# A nanobody against a Polyporales MABP domain

The starting design is a nanobody (VHH) that lays its three CDR loops across strands and neighbouring loops of the target, a MABP domain-containing protein from Polyporales. All structures and outcomes here come from computation, and none was measured in an experiment.

Target sequence, possibly one domain of the protein: MPWFSNIEVHYGTEQSQAPPGRLLEIKGGNDDINAGFGGKYVWLVPVKTNVHADALSSLSIAIQSKEDPTKQDLAAGAGGDYRYIVLALRDPAKITALGLLRSSDPREVPEGWNGSTEDINKGRKGDYLYLVWKSE

Starting design: EVQLAESGGGLVEPGGSLRLSCAASGRTDGIFEMGWGRQAPGKQRELVATIGGRGWANYVDSVKGRFTISRDNAKNTVYLQMNSLKPEDTAVYYCNALQYGEGPDGTESWGQGTQVTVSS

Backbone model:
């Protein structure tokens, strides 16, 4: 029953550096956000909270040509647009589980999940990649 | 900035239905969530339904199963289908949008509101 107050971005130069507690791809696939794009390894680590007022309720992905130095780029070292997680707390339901969905099908709807970002890989070739969640 | 224009409010008997519409115009790039809030007399405005990425919707318990939010992305328009209306649903209903901007938080915008009255 934990809620989450943040999602940290962790970087690496090799797979063995993958942090414990990182978000996993829900079908057992690759959990490196930047896989196949020639940059750093990029993993997401949620930060748990027991404080309802801090609990995240929805997420989005901002894709932009201008760097935002206050945020961590999900496309670090891969070139092209910057990709940032946008956090929101205002929805009535709060996020209780997080995961990644990697798919060749943009219409895939995983059973039991009720929230999703836009495609993190929009504008670069590769699988569709979504940050997905369950909320209550 | 973004402008939100609601329509579809009115007077309806208990058990009746209404469909609200909200069109977004102006600076609509970066809108990532839309929704509906309501404000009953003497109460604070509160969100009751939202629709976000990939068209996935969320509702407060008091409207689940009775209200359906939907979105037409080509028109930047969100709808609220309100069925089985009750006197407790009487409120001004406001369209809401959450838009990515520069900085750490998104920008929230509200429309001017449309009155829904459920009365015999």
């Amino acid at each position: 029953m934990p809620w989450f107050s943040n999602i940290e971005v962790h970087y690496g130069t090799e797979q063995s550096q993958a942090p414990p507690g990182r978000l996993l791809e829900i079908k057992g696939g690759n959990d490196d956000i930047n896989a196949g794009f020639g940059g750093k390894y990029v993993w997401l680590v949620p930060v748990k909270t027991n404080v309802h007022a801090d609990a995240l309720s929805s997420l989005s992905i901002a894709i932009q040509s201008k760097e935002d130095p206050t945020k961590q780029d999900l496309a670090a070292g891969a070139g092209g647009d910057y990709r940032y997680i946008v956090l929101a707390l205002r929805d009535p339901a709060k996020i209780t589980a997080l995961g990644l969905l990697r798919s060749s099908d943009p219409r895939e709807v995983p059973e039991g999940w009720n929230g999703s970002t836009e495609d993190i890989n929009k504008g670069r070739k590769g699988d569709y990649l979504y940050l997905v969640w369950k909320s209550e | 900035e973004v402008q939100l224009a609601e329509s579809g409010g009115g007077l309806v008997e208990p058990g009746g239905s209404l469909r609200l519409s909200c069109a977004a115009s102006g600076r609509t790039d970066g809108i990532f969530e839309m929704g509906w809030g309501r404000q009953a007399p003497g109460k604070q405005r509160e969100l009751v339904a939202t629709i976000g990425g990939r068209g996935w919707a969320n509702y407060v318990d008091s409207v689940k199963g009775r209200f359906t939010i939907s979105r037409d992305n080509a028109k930047n328009t969100v709808y609220l289908q309100m069925n089985s209306l009750k006197p407790e649903d009487t409120a001004v209903y406001y369209c809401n949008a959450l838009q990515y901007g520069e900085g750490p938080d998104g920008t929230e915008s509200w429309g001017q509101g449309t009155q829904v009255t459920v009365s015999s």

Numbering is sequential along each chain, without an antibody scheme. In the binder's CDR2, W56 lies against target V109, P110 and W113 through S116, while R54 hydrogen bonds to the backbone of target P106 and E108. Binder F32 in CDR1 and Y100 in CDR3 both rest on target V86. Target R90 is surrounded by binder E33, L47, N96, L98 and E108. Each trial makes one edit to the best design so far and is compared with it.

## The CDR loops across the target's face

Q: What does W56P do in CDR2?

A: Predicted binding is greatly reduced. The tryptophan covers target V109, P110 and W113 through S116, and with proline the binder has no reliable placement. Proline removes a broad aromatic surface and constrains the backbone, and either change could be responsible.

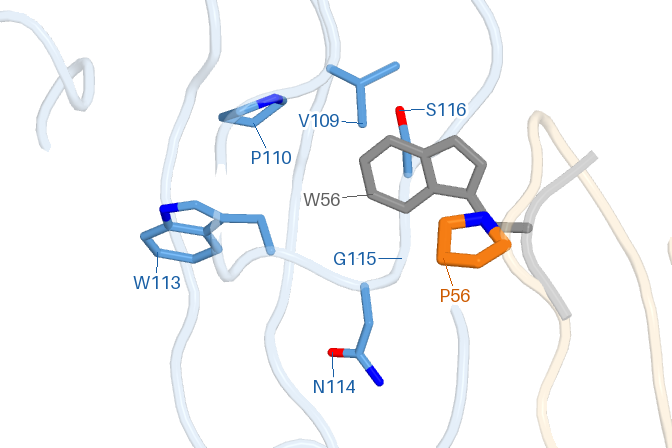
W56P beside target V109, P110 and W113 through S116, with the old side chain gray, the new one orange and target residues blue. These views use one predicted model apiece and draw its polar contacts as dashes; only those that persist from model to model count as bonds in the text.

Q: How does N96W, at the base of CDR3, fare?

A: It scores far below the starting design. The asparagine hydrogen bonds to target R90, whereas the tryptophan version cannot be positioned with confidence. A bulky ring probably does not fit among the binder residues around that arginine.

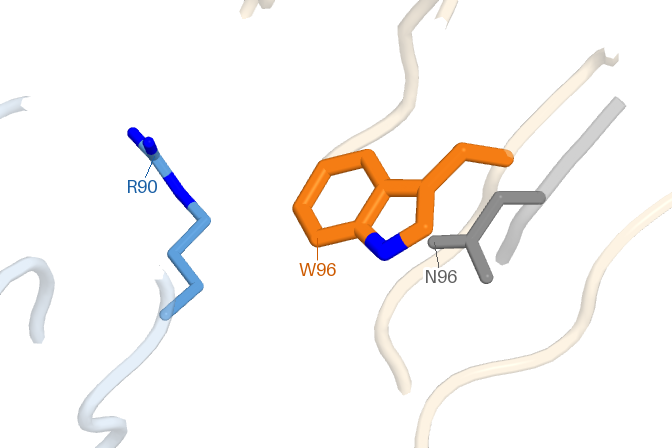
N96W shown with target R90.

Q: What follows from F32I in CDR1?

A: Computed binding goes down. Isoleucine touches target S60 and V86, as phenylalanine does. Elsewhere, binder T50 gains a hydrogen bond to target D91 and binder Y100 meets target K71, while binder R54 loses its packing against target S116. The flat ring may cover this patch better than a branched side chain.

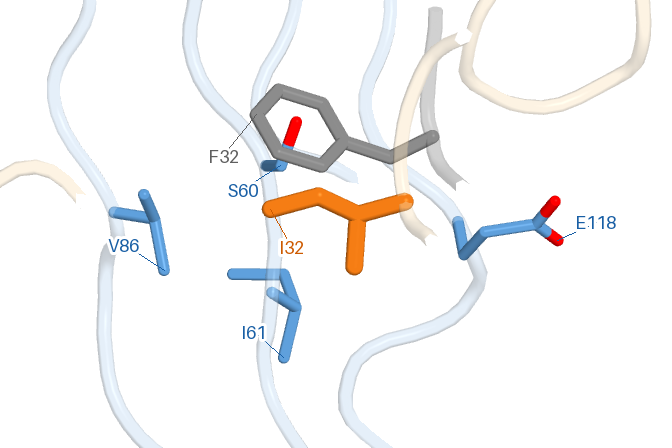
F32I with target S60, I61, V86 and E118.

Q: What happens with N58F in CDR2?

A: Predicted binding drops sharply. The asparagine only grazes target N114 and S135, yet phenylalanine leaves the arrangement of the complex uncertain. Such light contacts do not explain the loss, though the site may lack room for a ring.

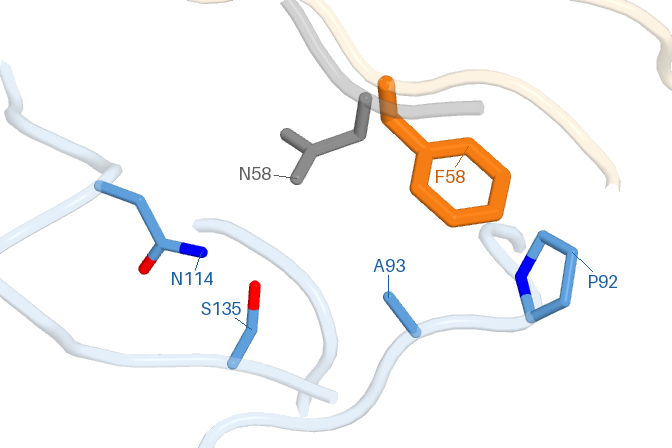
N58F near target P92, A93, N114 and S135.

Q: How does the design respond to R54Y in CDR2?

A: It scores below the starting design. Tyrosine keeps contact with target Y130 and adds E118, but gives up the arginine's packing on target S116 and its hydrogen bonds to the backbone of target P106 and E108. Binder W56 also loses target P110. New hydrogen bonds from binder T50 and N58 to target D91 and A93 apparently do not compensate.

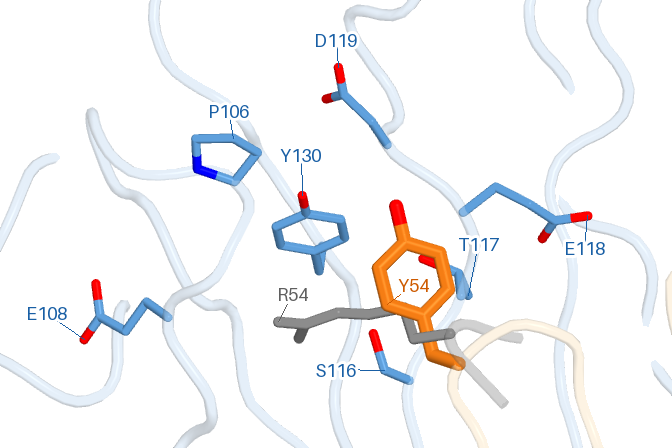
R54Y among target P106, E108, S116, E118 and Y130.

Q: What is the effect of A97Q in CDR3?

A: Computed binding falls a long way. The alanine makes only glancing contact with target R90, and the glutamine version yields no dependable model of the complex. The longer side chain may disturb the base of the loop, but the contacts do not establish a cause.

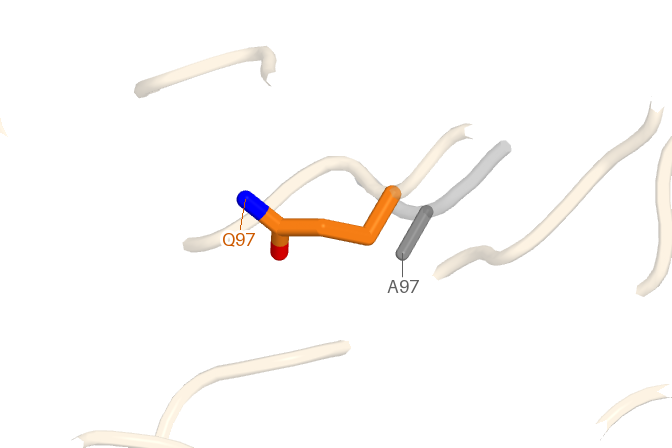
A97Q, with no target residue close enough to be drawn.

## The flank of CDR3

Q: What does T107I do, further along CDR3?

A: Predicted binding is improved, and T107I is carried forward. Neither threonine nor isoleucine holds a steady contact with the target, so the effect seems indirect. Binder Y100 gains a hydrogen bond to target S60 and packing against I61, and binder P104 forms a backbone hydrogen bond with target L87. Isoleucine may favor a loop shape that sits closer to these strands.

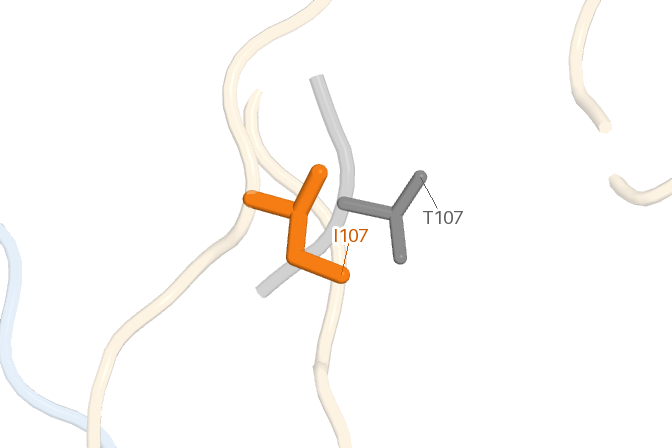
T107I, with no target residue near enough to appear.

## CDR2 and the target stretch from N114 to E118

Q: How does N58D in CDR2 compare?

A: It scores far below the best design so far. With T107I in place, binder N58 hydrogen bonds to both the side chain and the backbone of target N114, whereas aspartate holds no lasting contact. Aspartate is similar in size but charged, and its side chain cannot donate a hydrogen bond, which probably matters here.

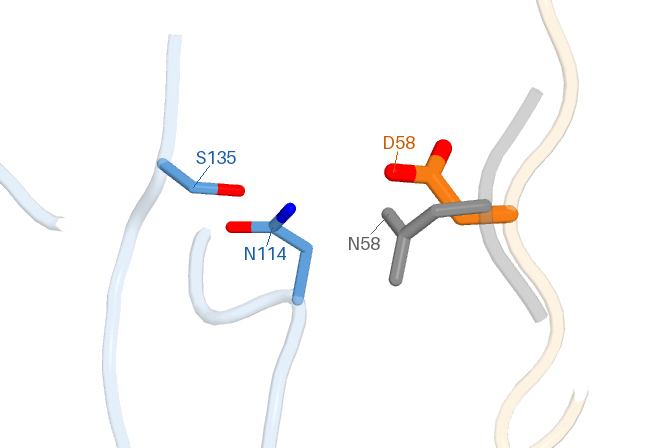
N58D beside target N114 and S135.

Q: What comes of R54K in CDR2?

A: Predicted binding is much reduced. Arginine bonds to the backbone of target P106 and E108 and lies against target S116 and Y130; with lysine, no trustworthy pose emerges. Taken with the tyrosine trial, this suggests that the site needs arginine's flat, hydrogen-donating guanidinium group, which neither a positive charge nor a ring replaces.

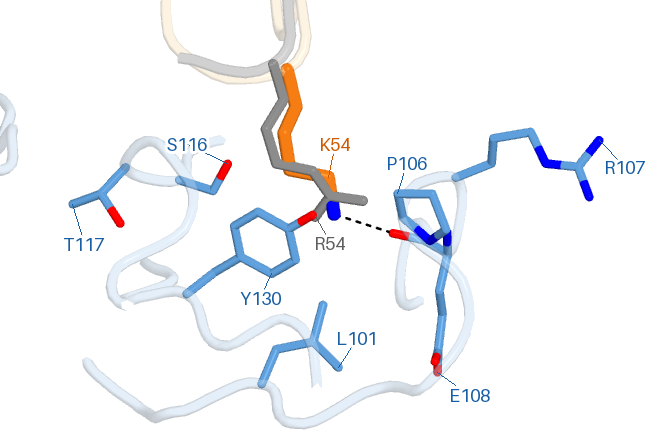
R54K with target P106, E108, S116 and Y130.

Q: What does N58E do in CDR2?

A: Computed binding goes down steeply. Glutamate hydrogen bonds to target N114 and S135, but lacks the asparagine's bond to the N114 backbone and brings a negative charge close to target D91. The missing donor and the repulsion may both contribute.

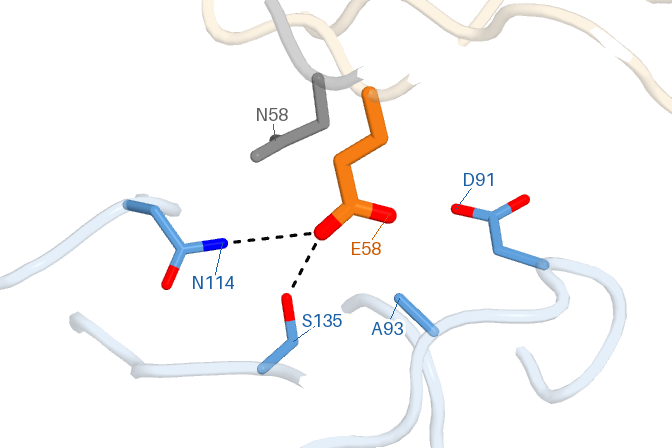
N58E near target D91, A93, N114 and S135.

Q: And N58P, at the same position?

A: The edit greatly reduces predicted binding. Proline merely brushes target N114, without the asparagine's hydrogen bonds, and the backbone of binder R54 loses its bond to target E118. Phenylalanine, aspartate, glutamate and proline all lack asparagine's small neutral amide, a plausible common reason for their results.

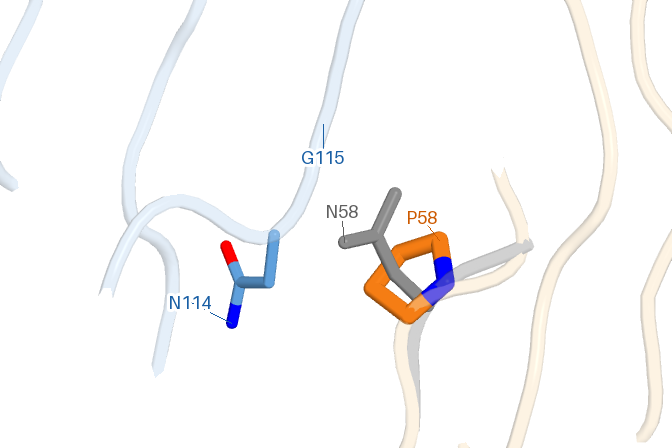
N58P by target N114 and G115, with the old binder laid onto the new pose.

Q: How does G53F in CDR2 fare?

A: It scores below the best design so far. Glycine makes a backbone-to-backbone hydrogen bond with target S116, which phenylalanine trades for packing against target E118. The backbone of binder R54 also loses its bond to that glutamate. A side chain here probably holds the two main chains apart.

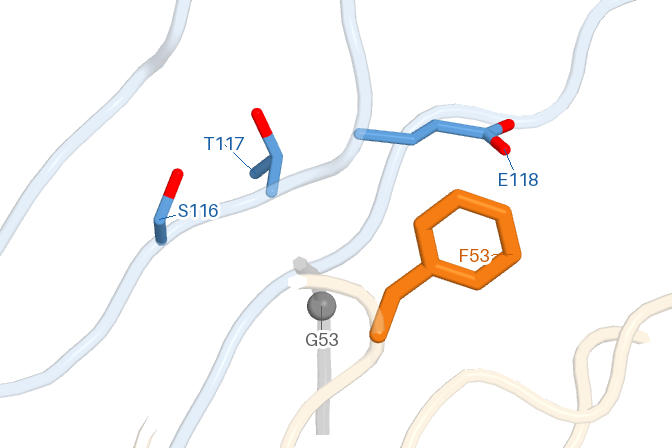
G53F beside target S116, T117 and E118.

Q: What about G53D?

A: Predicted binding is strongly reduced. Aspartate hydrogen bonds to target S60 and the E118 backbone and rests against T117 and E118, but the glycine's bond to target S116 disappears. So does the bond from binder N58 to the backbone of target N114. Placing a negative charge beside target E118 may be why aspartate costs more than phenylalanine.

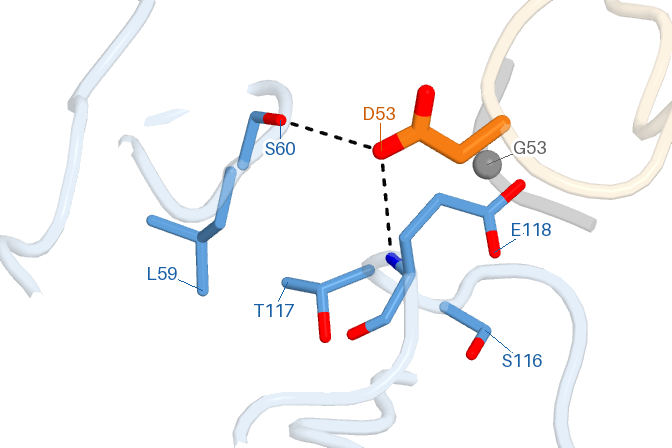
G53D with target L59, S60, S116, T117 and E118.

## CDR3 and CDR1 near target K71 and R90

Q: What is the effect of G101S in CDR3?

A: Computed binding goes down. Glycine scarcely reaches target K71, and serine has no stable target contact. The neighbouring binder Y100 loses its hydrogen bonds to target S60 and the I61 backbone, bonding to target K71 instead. Glycine's flexibility may help seat that tyrosine.

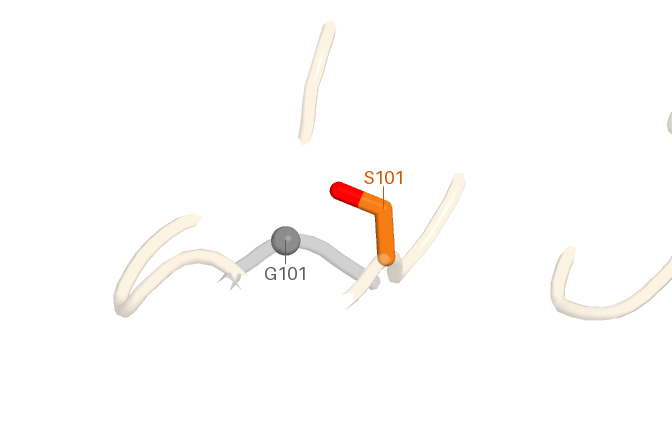
G101S, with no target residue within drawing distance.

Q: What happens with L98E in CDR3?

A: The design scores far below the best design so far. Leucine lies against target R90, and although glutamate could in principle pair with arginine, the modelled binder finds no settled position. Nonpolar packing probably suits this spot better than another acid alongside binder E33 and E108.

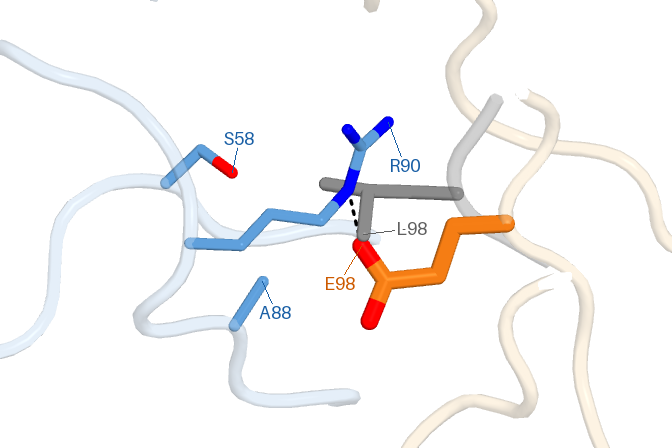
L98E near target S58, A88 and R90.

Q: How does E33I in CDR1 turn out?

A: Predicted binding falls sharply. Glutamate forms a salt bridge with target R90 and a hydrogen bond to target S58. The isoleucine side chain can make neither, which is the likely reason the complex is no longer predicted with confidence.

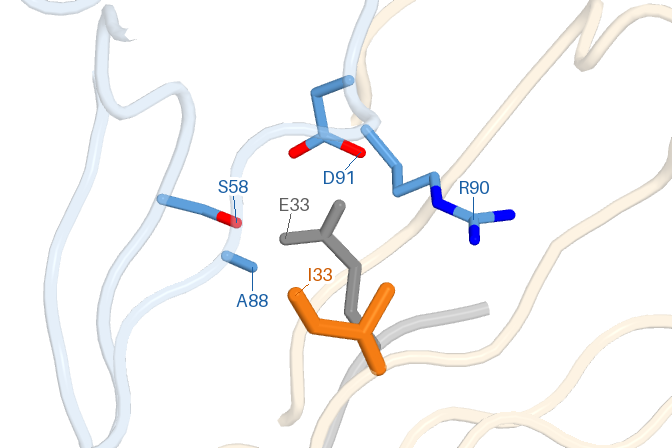
E33I beside target S58, A88, R90 and D91.

## CDR3 along target V86 to L89

Q: What does G106A do in CDR3?

A: Computed binding goes up, and G106A is kept alongside T107I. Alanine preserves the glycine's backbone hydrogen bond with target L87 and adds packing on target A88, although binder Y100 no longer packs against target I61. The methyl group appears to fill a small nonpolar space without disturbing the backbone pairing.

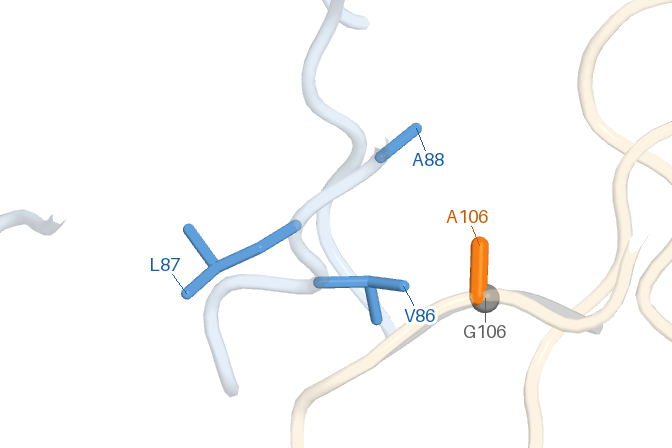
G106A with target V86, L87 and A88.

Q: How does D105Y in CDR3 fare?

A: It scores above the best design so far and is kept. Aspartate only skims target V86 and L87, whereas tyrosine rests on target L87 and L89. Binder Y100 also gains packing against target S60. An aromatic ring probably suits these leucines better than a short, charged side chain.

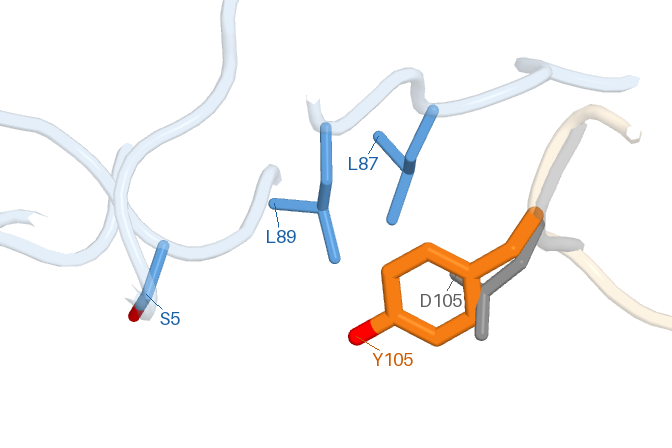
D105Y beside target S5, L87 and L89.

## The whole interface

The best design overall carries D105Y, G106A and T107I, all in CDR3. Its predicted binding is far above that of the starting design, and its interface is modelled with confidence.

Final design: EVQLAESGGGLVEPGGSLRLSCAASGRTDGIFEMGWGRQAPGKQRELVATIGGRGWANYVDSVKGRFTISRDNAKNTVYLQMNSLKPEDTAVYYCNALQYGEGPYAIESWGQGTQVTVSS

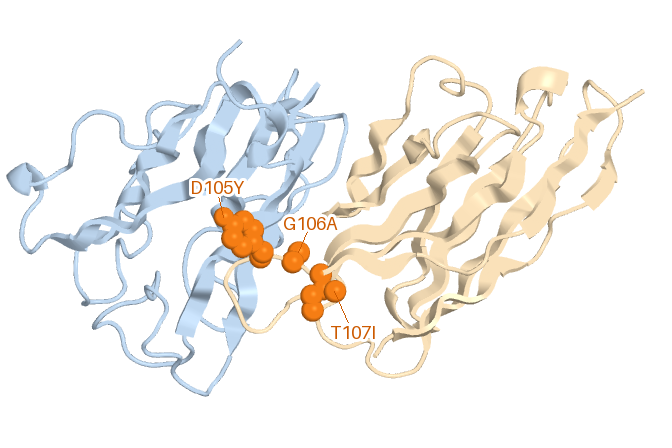
The final complex, with the target pale blue, the binder pale orange and the side chains changed by D105Y, G106A and T107I as orange spheres.

In CDR2, the predictions favor keeping the binder's original chemistry. That means glycine at 53 for a close backbone approach to target S116, arginine at 54 for the backbone of target P106 and E108, a broad tryptophan ring at 56, and a neutral amide at 58 for target N114. Around target R90, they favor an acid at binder position 33, a small polar residue at 96 and a nonpolar one at 98, with alanine at 97. Phenylalanine is preferred to isoleucine at binder position 32, over target S60 and V86.

In CDR3, the predictions favor backbone pairing with target L87, supported by an aromatic residue at binder position 105, alanine at 106 and isoleucine at 107, which seems to act through loop shape. Binder Y100 is best left seated on target S60, A62 and V86, with glycine next to it.

The changes to avoid in the binder are acids at 53, 58 or 98, bulky rings at 53, 58 or 96, and proline at 56 or 58. Even conservative swaps such as R54K and N58D greatly reduce predicted binding, so matching charge or size alone is unlikely to be enough where a side chain hydrogen bonds to this target's backbone.